The target was a carboxymuconolactone decarboxylase from Gammaproteobacteria, or possibly one domain of it. The site was a largely helical surface that also took in a short loop and the C-terminal end of the chain.

Target sequence: MMRRKKMKTRLEAGYELFKQLHGAHAGDALVAATSDICPDFADMNAEIGFGMIFNRPNLDIKTRELIVISLCAALGDMPGQLCAHIEAALSCGATKDECVEAILQVSLYAGFARVSNALRVAKEVF

Starting minibinder, 90 residues: MTVEELVERAESVVEELREEAGGDDSEETKALFLMMEDTIEDSAEEAEEAIASSDSDDDDDLDAIVEEISDRAVRKIKNIPKYGPDAGMV

Modelled complex:
């Protein structure tokens, strides 16, 4: 008789995808940095971001990561997030050229200064 | 370069970073070094998979593939202490 599989919670599924994209210890540094003032923050990030949004089936993970690259570039002041999501995009099969295109398109909405800053971060990853 | 050389190179970079950390035993620093160890393991696996799936007979082509993966691994390892927990946000 086959064992019944336990259903994953959204939090468990969120951490699974998070670690798939960012490594087996993804989230540990965030917990260490934030849990003293907001004990739930790292779990919220994993559950809501990865477990609820990124796990939706109608847009694949590679495309979602390219969108995140564009968002981080456009908003600015997110070099760590931009770095990590370029790395995740490459691990999902995005090319360096595709990541550059996601950054360049930002110029149409947020200006060349934001694009220049984002390209400097991309060079640190490439 | 070989996959073994990739691992040795990456381990050397992590050791230099441990020396720079000066015995800092905070939970954040421990988590960052675990991320670096993950990077080594993942990069070695990626390199083995790239070699196994290559159509090329040319050892220079295979060495170049592994070297590219090694360069990316070293850059990722060096970025970890720079960006730390910020890299853990969606």

In the starting design, binder helix 2 lay along target A24 to A29, and helix 3 crossed target P79 to E87 and E124 to F126. The binder's C-terminal loop, or tail, reached toward target F41, N45 and F50. Each trial changed the parent, meaning the best design so far. All structures and binding outcomes here were predicted, and none was measured.

## Trial 1: Position 85

P to G at position 85, in the binder's tail, was disfavored by the calculation. Proline had rested against target A29, L30 and A33, whereas glycine only grazed A29. Removing the ring probably cost both nonpolar contact and backbone stiffness.

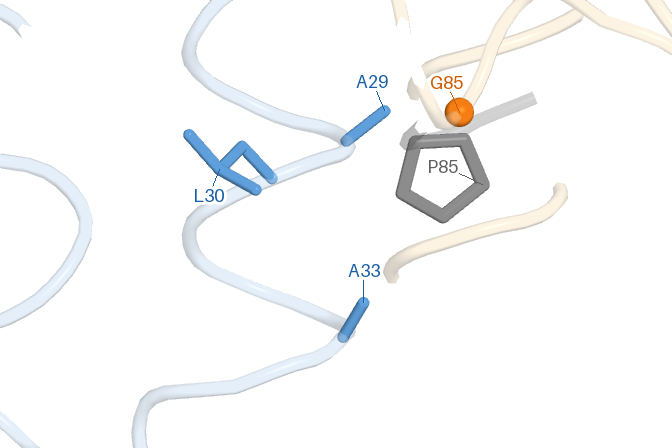
P to G at position 85, with the old side chain in gray, the new residue in orange and target A29, L30 and A33 in blue. Each close-up shows one of several predicted models, with close polar atoms joined by dashes; the text counts only contacts that most of the models share.

## Trial 2: Position 35

With M to N at position 35, in helix 2, the design was expected to be a weaker binder. Methionine had only brushed target H25 and A29, while asparagine hydrogen-bonded to the H25 backbone. However, binder D38 lost its own bond to that backbone, and binder N79 switched from the backbone of target E124 to target E87. The new bonds may not have repaid those they replaced.

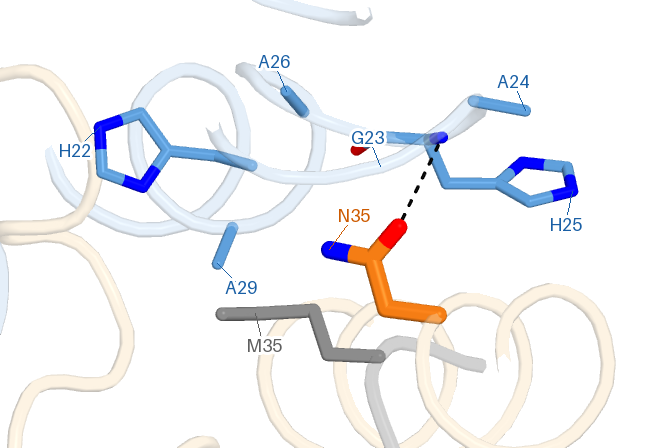
M to N at position 35, with target H22 to A26 and A29.

## Trial 3: Position 75

The calculation strongly disfavored R to F at position 75, in helix 3. Arginine had lain against target F126 and hydrogen-bonded to the backbone of V125 and F126. A phenylalanine side chain cannot donate such bonds, a plausible cause, but the new complex was too uncertain for its contacts to be read.

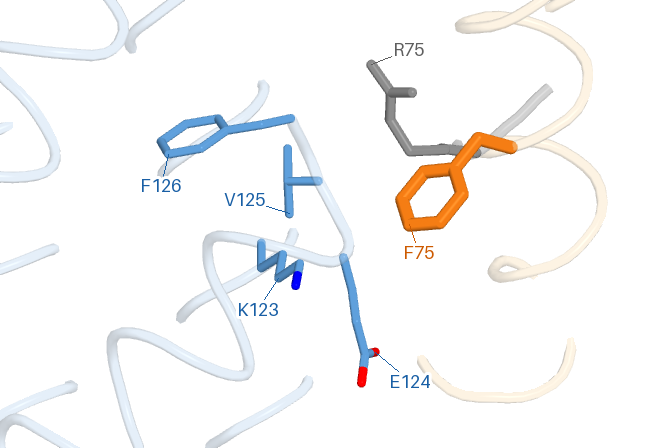
R to F at position 75, beside target K123 to F126.

## Trial 4: Position 34

L to I at position 34, in helix 2, was expected to give a weaker binder. Both side chains touched target H25, but binder D38 lost its contact and backbone hydrogen bond with target A24. Isoleucine branches closer to the main chain, which may have changed how the helix sat against the target loop.

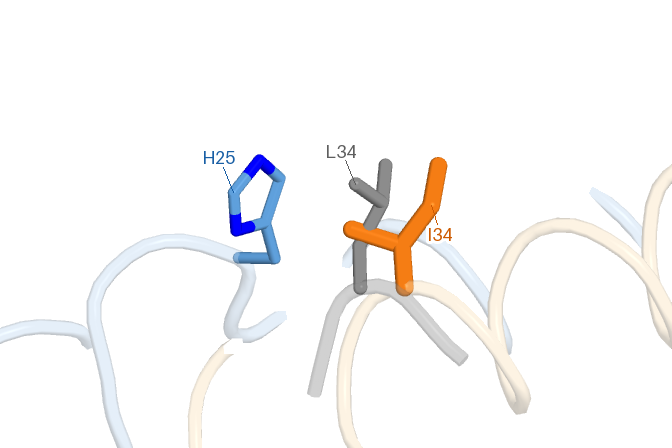
L to I at position 34, next to target H25.

## Trial 5: Position 87

A to N at position 87, in the tail, left predicted binding about the same, and the parent was retained. Alanine had lightly touched target H22, G80 and A84, and asparagine skimmed only A84. The backbone bond from binder G88 to target N45 and the contact of binder V90 with target F54 disappeared, at no evident net cost.

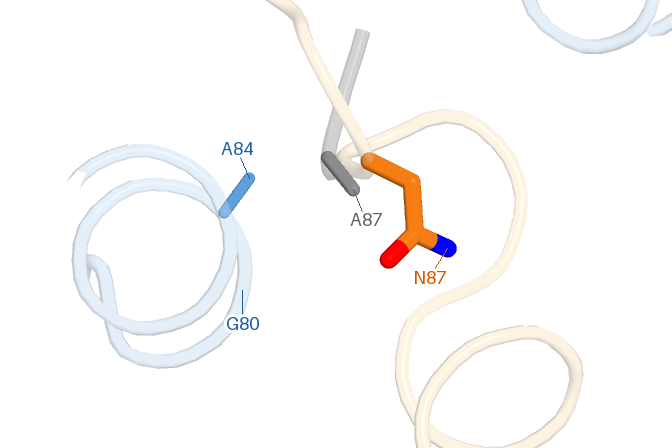
A to N at position 87, near target G80 and A84.

## Trial 6: Position 89

M to E at position 89, also in the tail, was disfavored by the calculation. Glutamate kept methionine's contact with target L30 and its main-chain bond to target H85, and added a hydrogen bond to target Q81, but it lost target F41. A charged group probably suited these hydrophobic surroundings poorly, even with a bonding partner.

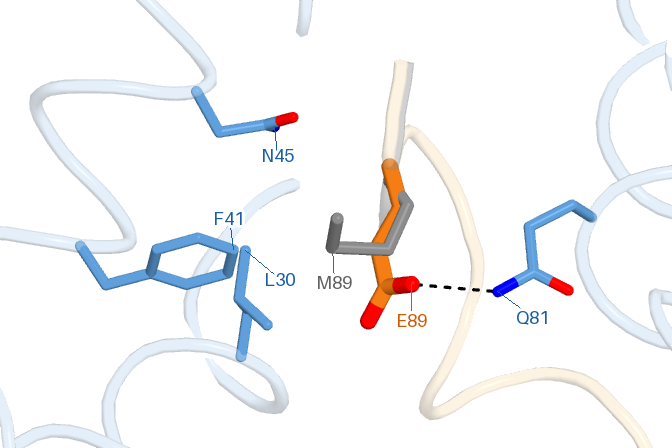
M to E at position 89, among target L30, F41, N45 and Q81.

## Trial 7: Position 83

A weaker binder was expected from Y to W at position 83, in helix 3. Tryptophan covered target P79, G80 and C83 as tyrosine had, but lacked the hydrogen bond to target E124. This suggested that the tyrosine hydroxyl supplied something a larger ring could not replace.

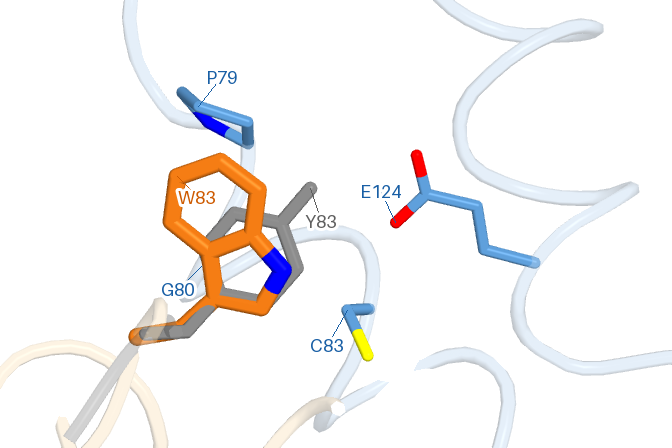
Y to W at position 83, with target P79, G80, C83 and E124.

## Trial 8: Position 82

K to E at position 82, in helix 3, was disfavored by the calculation. Lysine had formed a salt bridge with target E124, while glutamate found no lasting partner. Neighboring binder Y83 also lost its hydrogen bond to E124. Repulsion between the carboxylates probably unsettled this part of the interface.

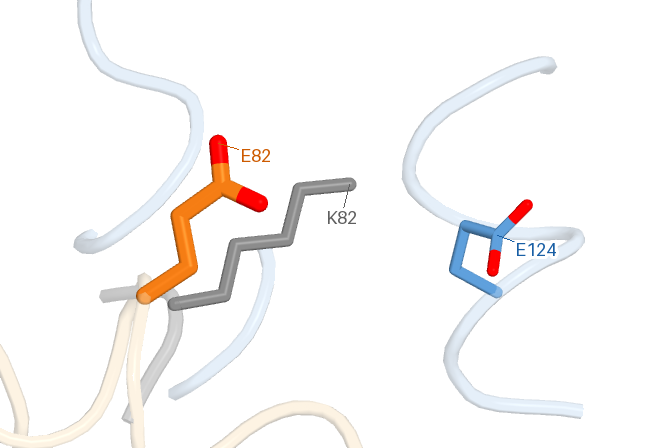
K to E at position 82, with target E124.

## Trial 9: Position 75

R to K at position 75, in helix 3, was expected to give a stronger binder, and this design became the parent. Lysine kept the contact and backbone hydrogen bond with target F126 but gave up the bond to V125, while binder Y83 settled against target E124. Taken with the phenylalanine result, this suggested that the position suited a flexible, positively charged donor, with the slimmer lysine perhaps fitting more easily.

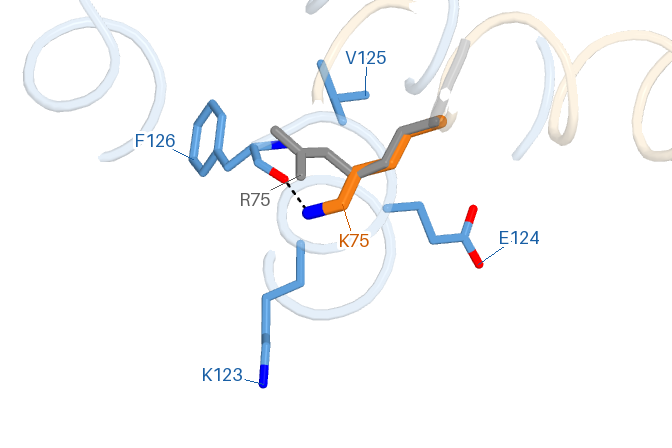
R to K at position 75, beside target K123 to F126.

## Trial 10: Position 31

The calculation disfavored A to G at position 31, in helix 2. The alanine methyl had fitted against target D28 and A29, which glycine scarcely reached. New contacts from binder L32 to target A29 and binder D38 to target G23 did not compensate. Glycine may also have made the helix less stable.

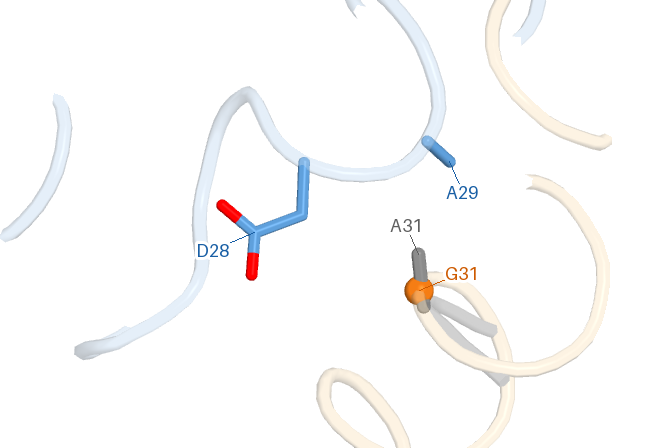
A to G at position 31, opposite target D28 and A29.

## Trial 11: Position 83

After Y to R at position 83, in helix 3, the design was expected to be a much weaker binder. Arginine still met target G80 and C83, but lost P79 and all contact with E124, despite its complementary charge. The tail also rearranged, with binder D86 leaving target G80 and Q81. Since tryptophan had cost less, both the aromatic ring and the hydroxyl of tyrosine appeared to matter.

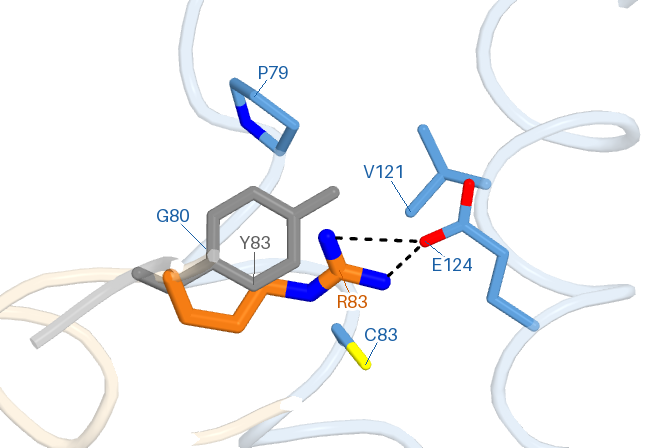
Y to R at position 83, with target P79, G80, C83, V121 and E124.

## Trial 12: Position 58

D to S at position 58 was neither favored nor disfavored by the calculation, so aspartate stayed. Neither residue made a persistent contact with the target from this binder loop, which probably explained why removing the charge mattered so little.

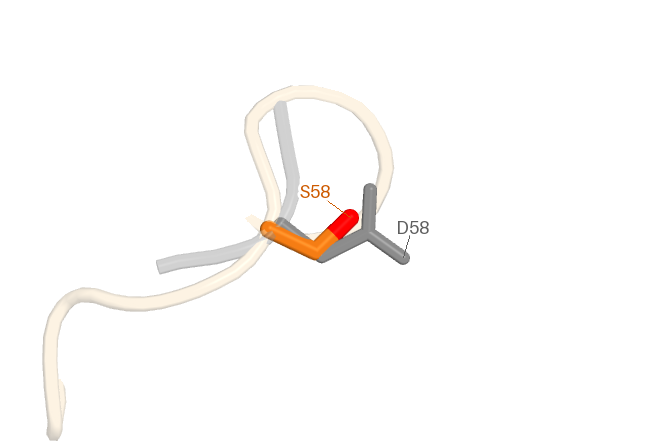
D to S at position 58, with no target residue near enough to be drawn.

## Trial 13: Position 88

G to A at position 88, in the tail, was favored by the calculation and carried forward. Glycine had made only glancing contact with target F18 and N45, whereas alanine sat against target H22. Binder E28, M35 and A87 gained contacts with target A33, A29 and G80, respectively, while binder A31, N79 and P85 lost theirs with target D28, C83 and L30. The added methyl plausibly filled a small space and restrained the tail, though the wider shifts may have contributed.

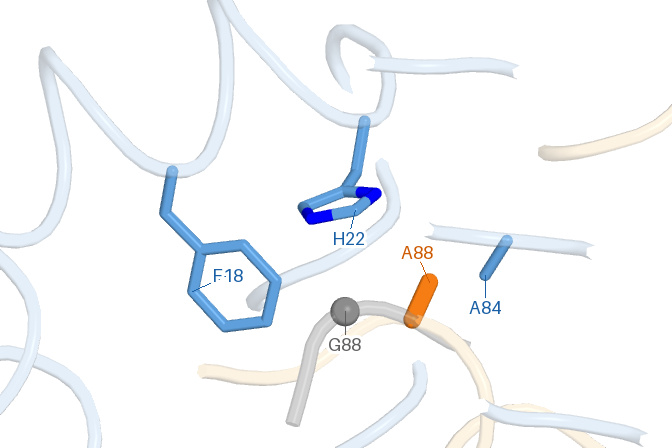
G to A at position 88, near target F18, H22 and A84.

## Trial 14: Position 79

N to G at position 79, in helix 3, was expected to make a weaker binder. Asparagine had hydrogen-bonded to the backbone of target E124, but glycine held no stable contact, and binder Y83 came away from target C83. The missing bond and a more flexible helix were both possible causes.

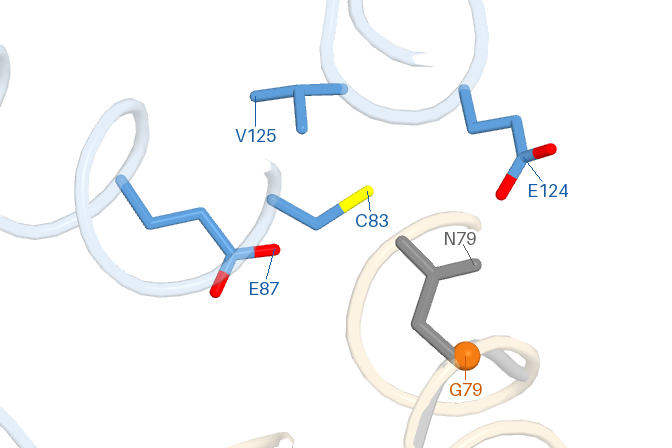
N to G at position 79, with target C83, E87, E124 and V125.

## Trial 15: Position 28

The substitution of E to Y at position 28, in helix 2, was disfavored by the calculation. Glutamate had touched target A33, and tyrosine spread across A29, A32 and A33. Farther along the helix, binder M35 moved from target A29 to H25, and binder D38 lost its hold on target A24. The bulky ring may have gained local contact at the expense of the helix's overall fit.

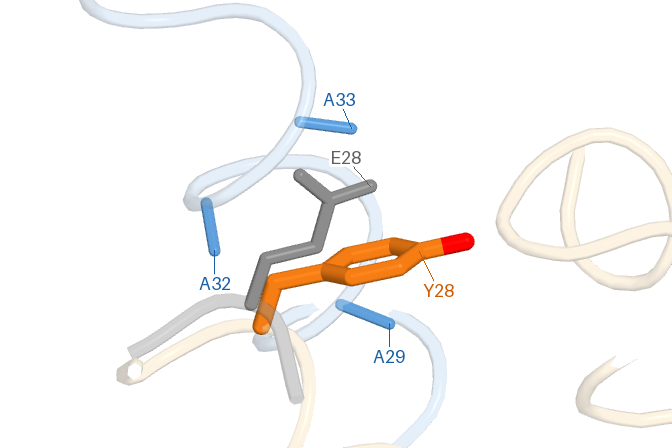
E to Y at position 28, alongside target A29, A32 and A33.

## Trial 16: Position 79

A much weaker binder was expected from N to L at position 79, in helix 3. Leucine pressed against target C83 and E124 but could not hydrogen-bond to the E124 backbone. Among other shifts, binder K75 lost contact with target E124, and binder E28 and M35 with target A33 and A29. Glycine had lacked the same bond at a smaller cost, so leucine's nonpolar bulk probably added a penalty of its own.

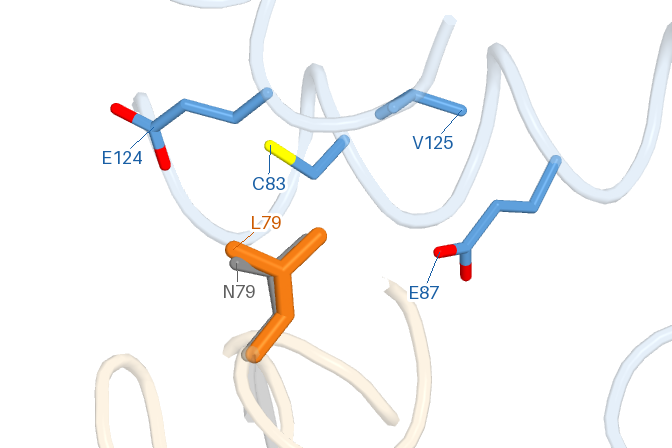
N to L at position 79, with target C83, E87, E124 and V125.

## Trial 17: Position 89

The calculation disfavored M to F at position 89, in the tail. Phenylalanine preserved the contact with target F41 and the main-chain bond to target H85 but lost target N45, and binder A88 shifted from target H22 to F18. Together with the glutamate result, this suggested that the space suited a side chain both nonpolar and flexible.

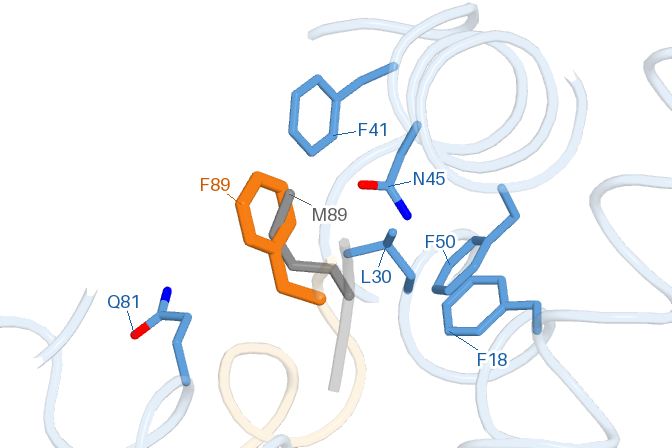
M to F at position 89, among target F18, L30, F41, N45, F50 and Q81.

## The resulting design

The best design came from trial 13 and combined R to K at position 75 with G to A at position 88. It was expected to be a much stronger binder than the starting design, and its interface was predicted with confidence.

Final sequence: MTVEELVERAESVVEELREEAGGDDSEETKALFLMMEDTIEDSAEEAEEAIASSDSDDDDDLDAIVEEISDRAVKKIKNIPKYGPDAAMV

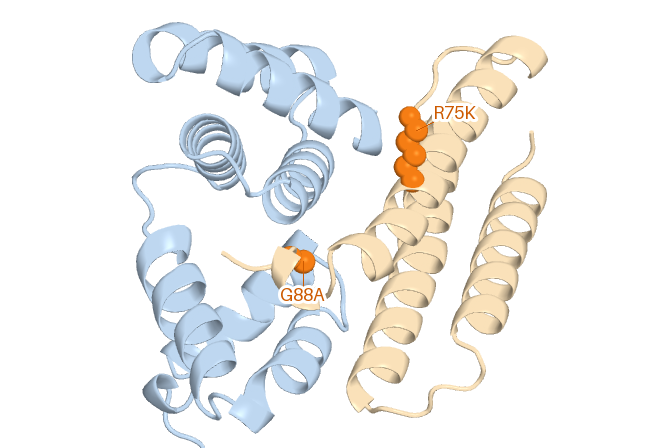
The whole final complex, with the target in pale blue, the binder in pale orange and the side chains that differ from the start as orange spheres.

## What the target wanted from a binder

On binder helix 3, the predictions favored specific polar partners for the end of the target chain. These were lysine at 75 for the F126 backbone, asparagine at 79 for the E124 backbone, and lysine at 82 for a salt bridge with E124. Tyrosine at 83 both covered target P79, G80 and C83 and hydrogen-bonded to E124.

In the binder's tail, they favored nonpolar residues of the appropriate shape: proline at 85 against target A29 and A33, alanine at 88 against target H22, and flexible methionine at 89 against target F41 and N45. On helix 2, alanine at 31, leucine at 34 and methionine at 35 were preferred along target H25 and A29, and glutamate over tyrosine at 28. Binder D38 bonded to the target loop, and binder V90 lay against target N45, G49, F50 and F54, although neither was varied.

The predictions argued against glycine at binder positions 31, 79, 85 and 88, negative charge at 82 or 89, and aromatic bulk at 28, 75 or 89. The largest predicted penalties came from putting hydrophobic residues in place of the hydrogen-bond donors at 75 and 79, and arginine in place of the tyrosine at 83.